Q: The target is a DUF2187 domain-containing protein from Bacillus: MDKVVTVKKGEFVHFSYRDDASLKFTGYVVSVLNNTIIVDISEDLQLKGYEEIESRQVVKHGCYEKIDMHTDKK

The starting antibody Fv is: VH: EVQLVESGGGLVQPGGSLKLSCAASGFTFNDLLMNWVRQAPGKGLEWVARISDLFGVIDTYYADSVKDRFTISRDDSKNTAYLQMNNLKTEDTAVYYCARPGYLRGEVFAYWGQGTLVTVSS VL: QTVVTQEPSLTVSPGGTVTLTCGSSTGAVTTRNNANWVQQKPGQAPRGLIGSTSNRISGTPARFSGSLLGGKAALTLSGVQPEDEAEYYCLLNYRGQIVFGGGTKLTVL

Structure prediction before any mutation:
């Protein structure tokens, strides 16, 4: 039976890169699929200066953490 | 005016520990990126570690020479970044600088502190 | 191990033009390597000059320009002044790893 999906389009996630687990990315969910999500990491790529990594990443369910975005107190 | 002031350097024996601080003023510490860079006496610059903050997510990166021995961190309430250095070796002897970006993200090493000396010697 | 290579030393006359280069052992340098250039005078902390390959950091004199040239990052000084005598480091970004070159000692004679 499929797991319950807990993220929605537009929410933010953090995950390890599939080809190098020491390399981590943060981005927003573009699509939620049966077994995966598609995440846009373009802002993080620009921050970190990575040259050959695609801005859209496919991440399996269970391989990402949902980020709770907090309002700046000021 | 942006200022960075490193502190916490000193003399330590091999295997010892030190914690360096980089106190920032003239900007909020909410800047997304901070680096530590070191310079051994008479030598060139060597990158040590980086900390970044994107959407409240902290990511850290280390040079291979210090991985698993050094930990970079930040305390936004004190506008201060830290470098915890454990299991120090004689090759870690250097002046340690912190550096931050300028107005554009690609200007990663725009502002530098004056450095703090770490000496690792028996 | 990625190695970033710079000329060990260069000499230029006051008012002259000189170009420092920054090459990578992994291949051609591109804008994605985010080349930065840093100046260090004896006994002083480093100072940032150029970021993003060609952007002059605030306070960098107009005689400094950055570019890509022949598969390397390049720093060109036009109209060199005596106070430009210093060591110049480039650095390149490789997926979060920062690699500094060995530095170029610029002598102004």
């Amino acid at each position: 039976m499929d797991k319950v999906v807990t993220v929605k389009k537009g929410e933010f996630v953090h995950f390890s890169y599939r080809d190098d687990a020491s390399l981590k990315f943060t981005g927003y969910v573009v699509s939620v699929l049966n077994n995966t999500i598609i995440v846009d990491i373009s802002e993080d790529l620009q921050l970190k200066g990575y040259e050959e990594i695609e801005s859209r990443q496919v991440v399996k369910h269970g391989c990402y953490e949902k980020i709770d975005m907090h309002t700046d107190k000021k | 005016e942006v200022q960075l002031v490193e502190s916490g350097g000193g003399l330590v024996q091999p295997g010892g520990s030190l914690k360096l601080s980089c106190a920032a003023s003239g900007f909020t510490f909410n800047d997304l990126l901070m680096n530590w860079v070191r310079q051994a006496p008479g030598k060139g610059l060597e990158w040590v570690a980086r900390i970044s903050d994107l959407f409240g997510v902290i990511d850290t990166y280390y040079a291979d020479s210090v991985k698993d021995r050094f930990t970079i961190s930040r305390d936004d309430s004190k506008n201060t970044a830290y470098l915890q250095m454990n299991n120090l070796k004689t090759e870690d002897t250097a002046v340690y600088y912190c550096a931050r970006p300028g107005y554009l993200r690609g200007e990663v090493f725009a502002y530098w502190g004056q450095g703090t000396l770490v000496t690792v010697s028996s | 191990q990625t190695v970033v290579t710079q000329e060990p030393s260069l000499t230029v006359s006051p008012g002259g033009t000189v170009t420092l280069t920054c090459g990578s052992s992994t291949g051609a340098v591109t804008t994605r390597n985010n080349a930065n250039w840093v100046q260090q005078k004896p006994g002083q902390a480093p100072r940032g000059l150029i970021g993003s390959t060609s952007n002059r950091i605030s306070g960098t004199p107009a005689r400094f320009s950055g570019s890509l040239l022949g598969g390397k990052a390049a720093l060109t000084l036009s109209g060199v002044q005596p106070e430009d005598e210093a060591e110049y480091y480039c650095l390149l970004n490789y997926r979060g790893q920062i690699v500094f070159g060995g530095g170029t000692k610029l002598t102004v004679l």

Where do they meet?

A: At a target helix spanning Ser42 to Lys48, plus neighboring strands and loops. Numbering is sequential along each chain; H: and L: mark the binder's heavy and light chains, and target residues have no prefix. CDR-H2 lies against the helix and strands, while the light chain reaches Tyr50 and Glu51. All structures and binding effects here are computed, with no experimental test.

Q: What do H:L54Y and L:R95L do in the first round?

A: Predicted binding is reduced. In the parent, the best design so far, H:Leu54 rests against Asp44 and L:Arg95 against Tyr50. The variant cannot be placed reliably, so crowding by the larger tyrosine is only a possibility.

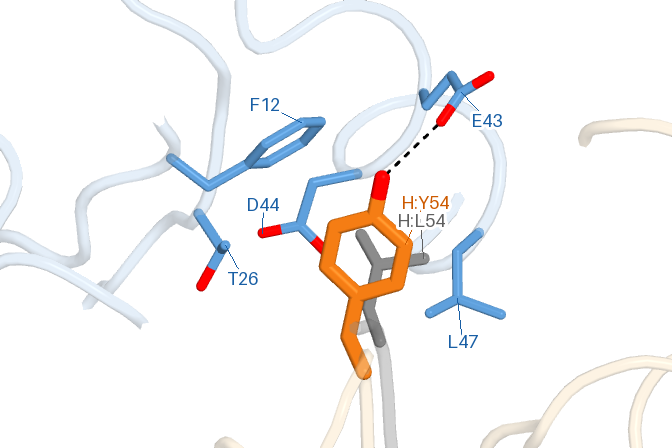
H:L54Y is shown near Glu43, Asp44 and Leu47, with the old side chain gray, the new one orange and target residues blue. Dashes in these pictures mark polar contacts in a single prediction; a bond that most other predictions lack is treated as absent in the text.

Q: And H:R105G with L:R95G?

A: This is a poorer predicted binder, with no dependable pose. H:Arg105 grazes Leu47 in the parent. Two glycines remove that touch and the side chain lying against Tyr50, and may loosen both CDR3 loops.

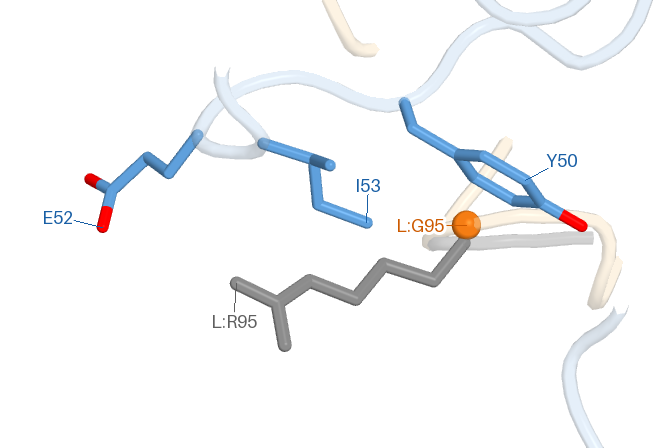
L:R95G is overlaid on the parent's pose near Tyr50, Glu52 and Ile53.

Q: What about H:L32F with H:L54K?

A: The pair is expected to reduce affinity. H:Leu32 has no lasting target contact to lose. Lysine at H:54 could in principle pair with Asp44, but no trustworthy pose supports that.

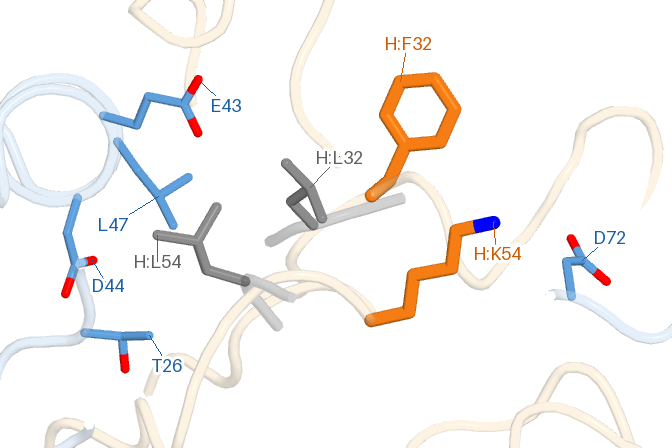
H:L54K and H:L32F are overlaid on the parent's pose with Glu43, Asp44 and Leu47.

Q: How do H:L54I and H:F55G fare?

A: Predicted binding is reduced, and the pose is uncertain. Glycine removes the ring lying against Phe12 and Met69, while isoleucine changes the branching beside Asp44. Either could cost packing.

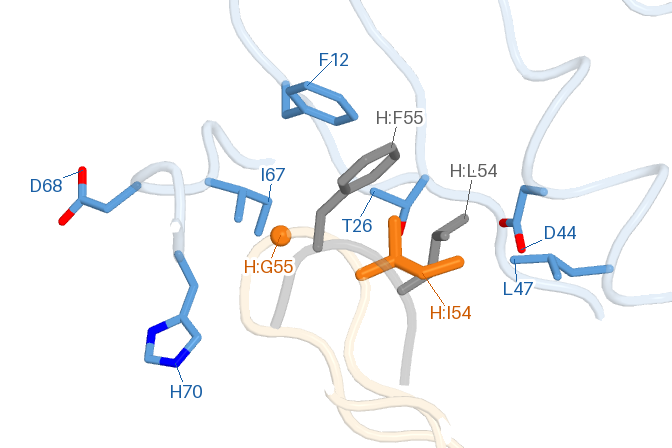
H:L54I and H:F55G appear with Phe12, Asp44 and Leu47.

Q: What follows from H:D59W and L:R32K?

A: The variant is expected to be a weaker binder. H:Asp59 hydrogen-bonds to His14 and forms a salt bridge with Lys48, while L:Arg32 bonds to the Glu51 backbone. The new contacts are unresolved, but tryptophan cannot supply that salt bridge.

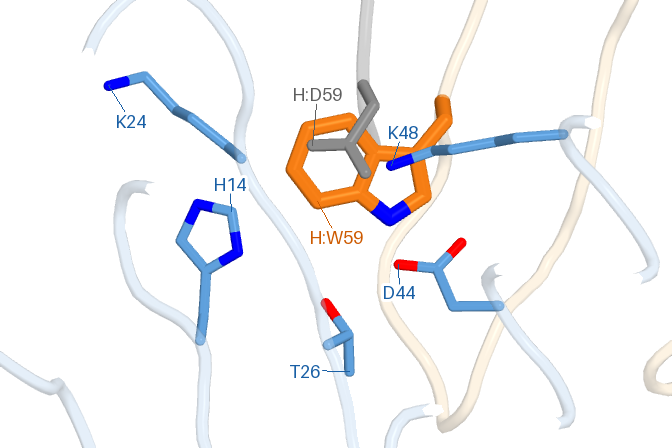
H:D59W appears with His14, Asp44 and Lys48.

Q: And H:L54H with L:R95Y?

A: It is a poorer predicted binder. Rings replace the more flexible side chains beside Asp44 and Tyr50 and may fit less easily, though no clear arrangement emerges.

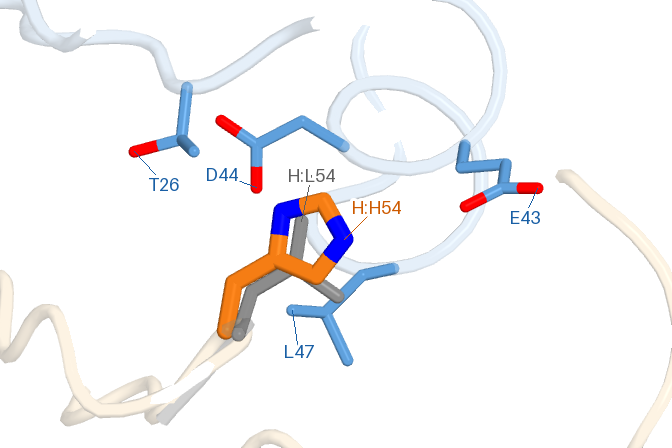
H:L54H is drawn near Glu43, Asp44 and Leu47.

Q: What happens with L:R32G and L:R95K?

A: Predicted binding is reduced, without a settled pose. Lysine keeps the charge at L:95 but lacks arginine's flat end, and glycine leaves no side chain to meet Glu51.

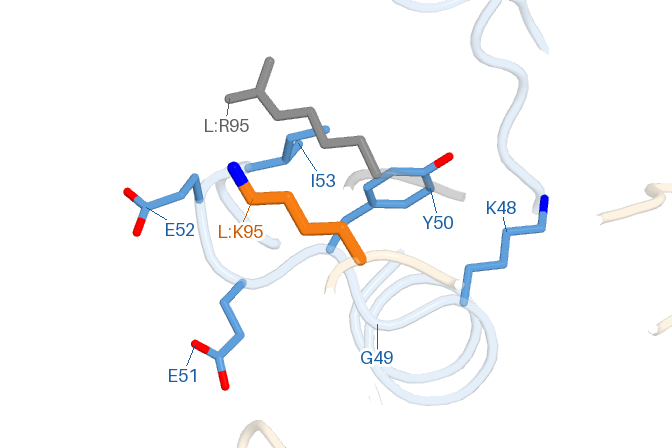
L:R95K is drawn near Tyr50, Glu51 and Glu52.

Q: How about H:V57Q and H:D59Q?

A: They are expected to reduce affinity. One glutamine replaces a small hydrophobic group against His14 and Ile67; the other removes the charge facing Lys48. Both are plausible costs, although the variant's placement is doubtful.

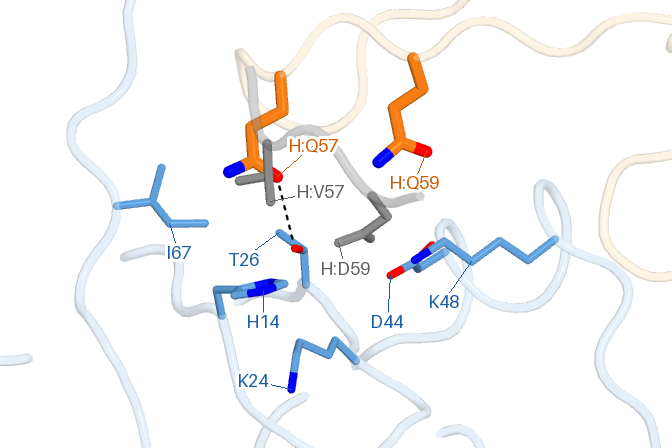
H:V57Q and H:D59Q appear with His14, Lys48 and Ile67.

Q: And H:V57L with L:N93W?

A: This is expected to be a weaker binder. Both add bulk, one beside His14 and Ile67, the other where L:Asn93 skims Lys48 and Gly49. Without a reliable pose, crowding remains a guess.

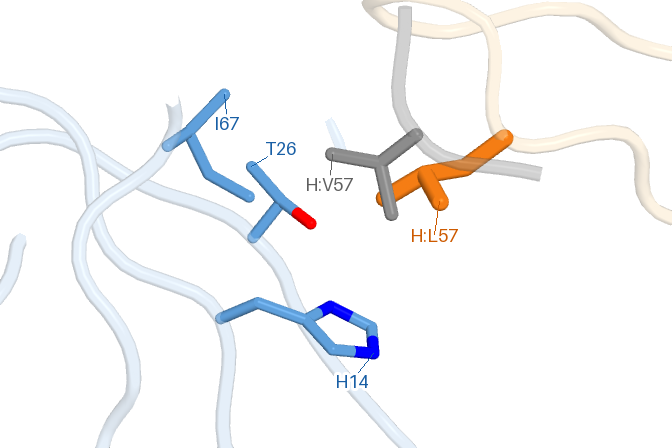
H:V57L is shown with His14, Thr26 and Ile67.

Q: What do H:S52D and L:R32G give?

A: A poorer predicted binder, so the starting design remains the parent. H:Ser52 lightly touches Leu47 and Lys48. Aspartate there might be attracted to the lysine, but no dependable model shows this, and glycine again removes the side chain meeting Glu51.

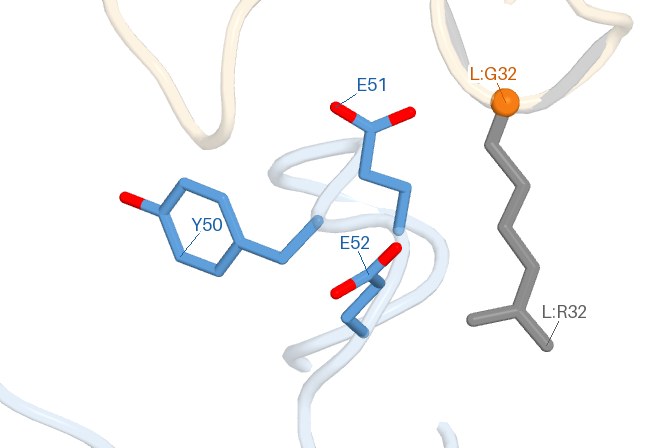
L:R32G is overlaid on the parent's pose near Tyr50, Glu51 and Glu52.

Q: What about H:L32Y with L:R95L?

A: Predicted binding is improved, and this becomes the parent. H:Tyr32 gains a faint contact with Leu47, and L:Leu95 trades arginine's Tyr50 contact for hydrophobic packing against Ile53. Elsewhere, H:Tyr61 gains a hydrogen bond to Asp20 and contact with Ser22. Neither substitution can take sole credit, though the result casts suspicion on H:L54Y, the partner of L:R95L in the first round.

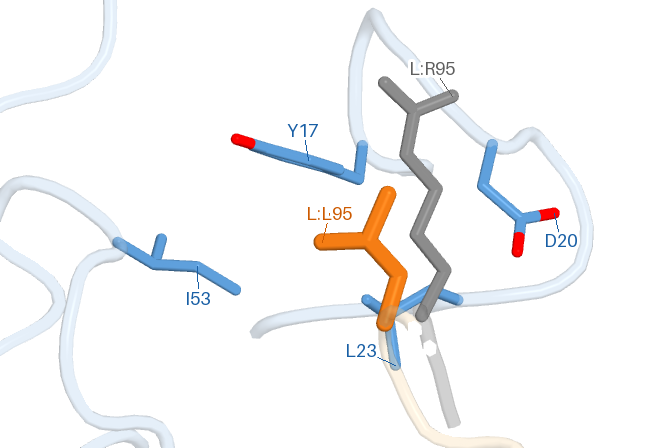
L:R95L appears near Leu23 and Ile53, with the earlier binder overlaid on the new pose.

Q: What does H:D59H do alone?

A: Predicted binding is greatly reduced, and the pose becomes unreliable. The parent's aspartate touches Lys24, bonds to His14 and pairs with Lys48. Histidine is larger and mostly neutral, which suggests that a small acid suits this spot despite the nearby negative charge of Asp44. The tryptophan and glutamine rounds fit that reading.

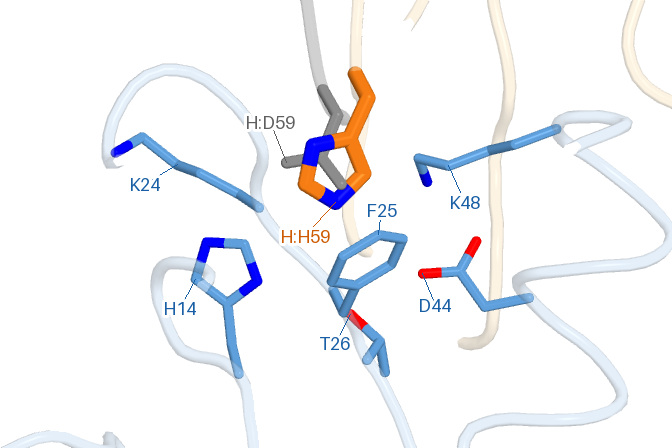
H:D59H is shown with His14, Lys24, Asp44 and Lys48.

Q: And H:N30S with H:F55H?

A: This is a better predicted binder, and both substitutions carry forward. H:His55 keeps phenylalanine's contacts with Phe12, Glu43 and Met69 and adds a hydrogen bond to Glu43, so a polar ring seems to suit this partly greasy, partly acidic patch. H:Tyr61 exchanges its Asp20 and Ser22 contacts for a bond to the Lys24 backbone. Neither residue at H:30 steadily engages the target, but a contribution from serine cannot be excluded.

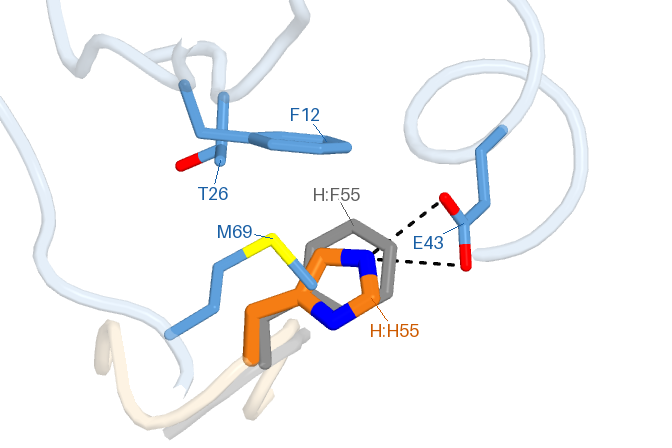
H:F55H is shown with Phe12, Glu43 and Met69.

Q: How do H:L33F and H:V57H fare?

A: The variant is expected to be a much weaker binder, with no clear placement. H:Leu33 sits against Lys48 in the parent, and H:Val57 against His14 and Ile67. A ring may be too large at either position.

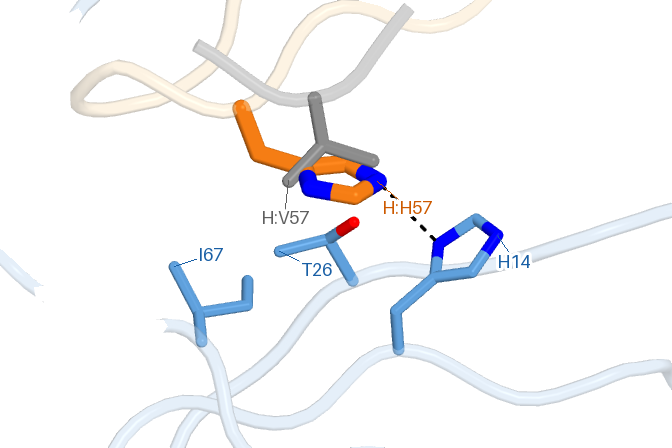
H:V57H appears with His14, Thr26 and Ile67.

Q: What about H:L54H by itself?

A: It is expected to reduce affinity sharply. H:Leu54 now nestles among Thr26, Glu43, Asp44 and Leu47. Histidine yields no reliable pose, perhaps because a flat, polar ring cannot fill that space as leucine does. A need for leucine's shape would also fit the tyrosine, lysine and isoleucine rounds.

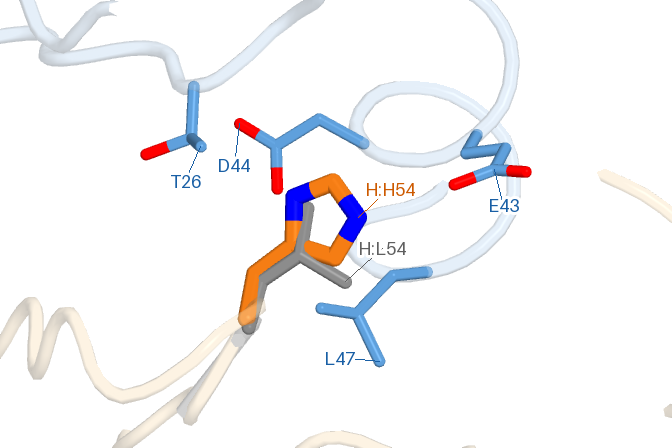
H:L54H is shown with Thr26, Glu43, Asp44 and Leu47.

Q: And H:H55G with H:V57I?

A: This is a far poorer predicted binder, and its contacts are unresolved. Glycine gives up the ring's packing and its Glu43 hydrogen bond, while isoleucine adds a carbon beside His14 and Ile67.

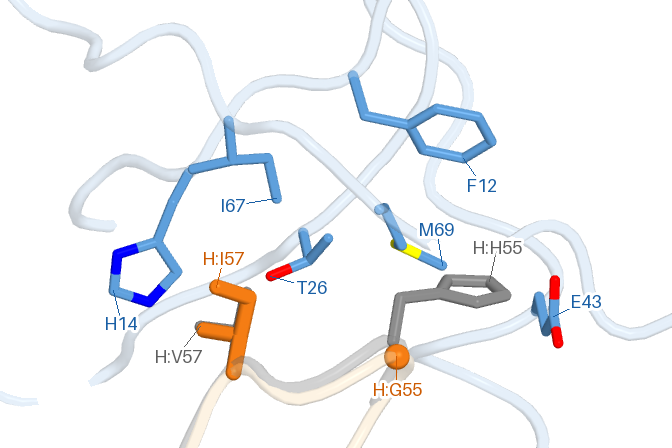
H:H55G and H:V57I appear with Phe12, His14, Glu43 and Ile67.

Q: What if H:H55G comes with H:R105G?

A: Predicted binding is reduced. H:Gly55 only brushes Met69 and His70. H:Arg105 lies against Gln46 and bonds to the Tyr50 backbone, whereas glycine merely skims Gln46, Leu47 and Gly49. The smaller setback than in the previous round hints that H:V57I carries its own cost.

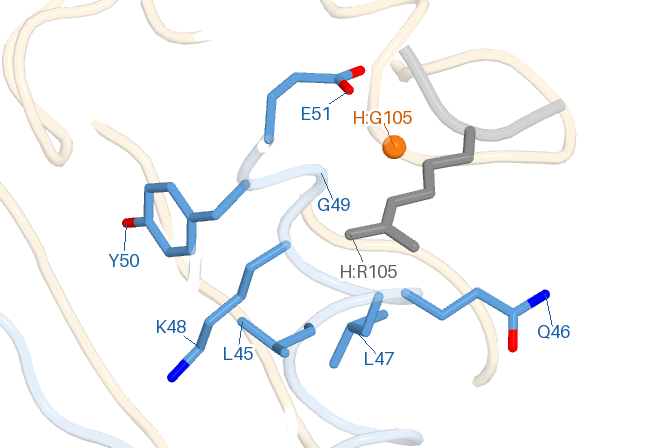
H:R105G is drawn with Gln46, Leu47, Gly49 and Tyr50.

Q: What does L:G96V do?

A: It is expected to enhance affinity greatly, and it is kept. Glycine makes only glancing contact with Leu23 and Tyr50, whereas valine sits against Ser22 and Leu23, plausibly filling a gap with hydrophobic surface. The heavy chain gains too: H:Tyr61 meets Lys48, and H:Arg105 bonds to Gln46 and reaches Glu51, suggesting that the whole Fv seats more snugly.

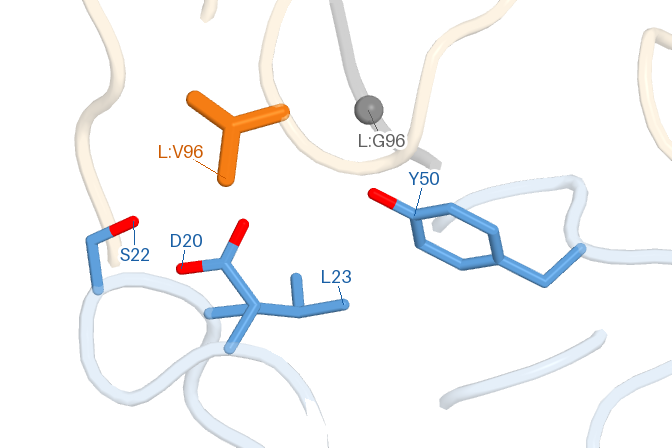
L:G96V is shown with Ser22, Leu23 and Tyr50.

Q: Which design is best overall?

A: The one carrying H:N30S, H:L32Y, H:F55H, L:R95L and L:G96V, a far better predicted binder than the start, with a well-defined modeled interface: VH: EVQLVESGGGLVQPGGSLKLSCAASGFTFSDYLMNWVRQAPGKGLEWVARISDLHGVIDTYYADSVKDRFTISRDDSKNTAYLQMNNLKTEDTAVYYCARPGYLRGEVFAYWGQGTLVTVSS VL: QTVVTQEPSLTVSPGGTVTLTCGSSTGAVTTRNNANWVQQKPGQAPRGLIGSTSNRISGTPARFSGSLLGGKAALTLSGVQPEDEAEYYCLLNYLVQIVFGGGTKLTVL

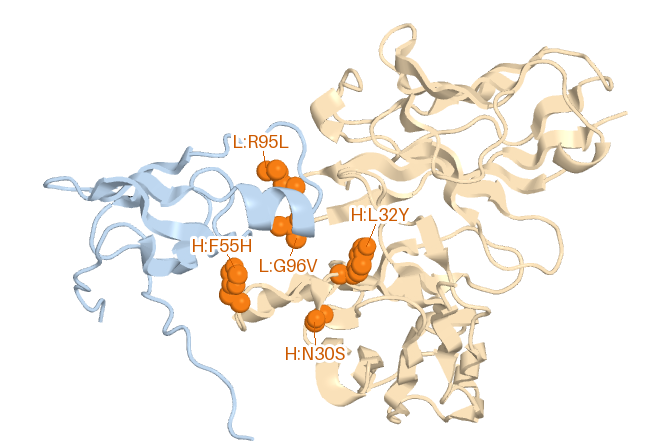
The final complex shows the target in pale blue, the binder in pale orange and the substituted side chains as orange spheres.

Q: What does this target want from a binder?

A: The predictions favor a closely fitted CDR-H2: leucine at H:54 against the helix, a hydrogen-bonding ring at H:55 by Phe12 and Glu43, compact valine at H:57 by Ile67, and aspartate at H:59 for His14 and Lys48. Beside them, the framework residue H:Tyr61 spans Leu23 and Lys48.

They also favor modest hydrophobic side chains at L:95 and L:96, both of which end up against Leu23. The stretch from Gln46 to Glu52 takes polar partners: H:Arg105 bonds to Gln46 and the Tyr50 backbone, H:Arg50 to Tyr50, L:Ser52 to Glu51 and L:Thr31 to Glu52, which also forms a salt bridge with L:Arg32.

The clearest thing to avoid is histidine at H:54 or H:59. Paired substitutions argue more tentatively against other replacements there, against enlarging H:57, and against stripping H:55, H:105 or L:32 down to glycine.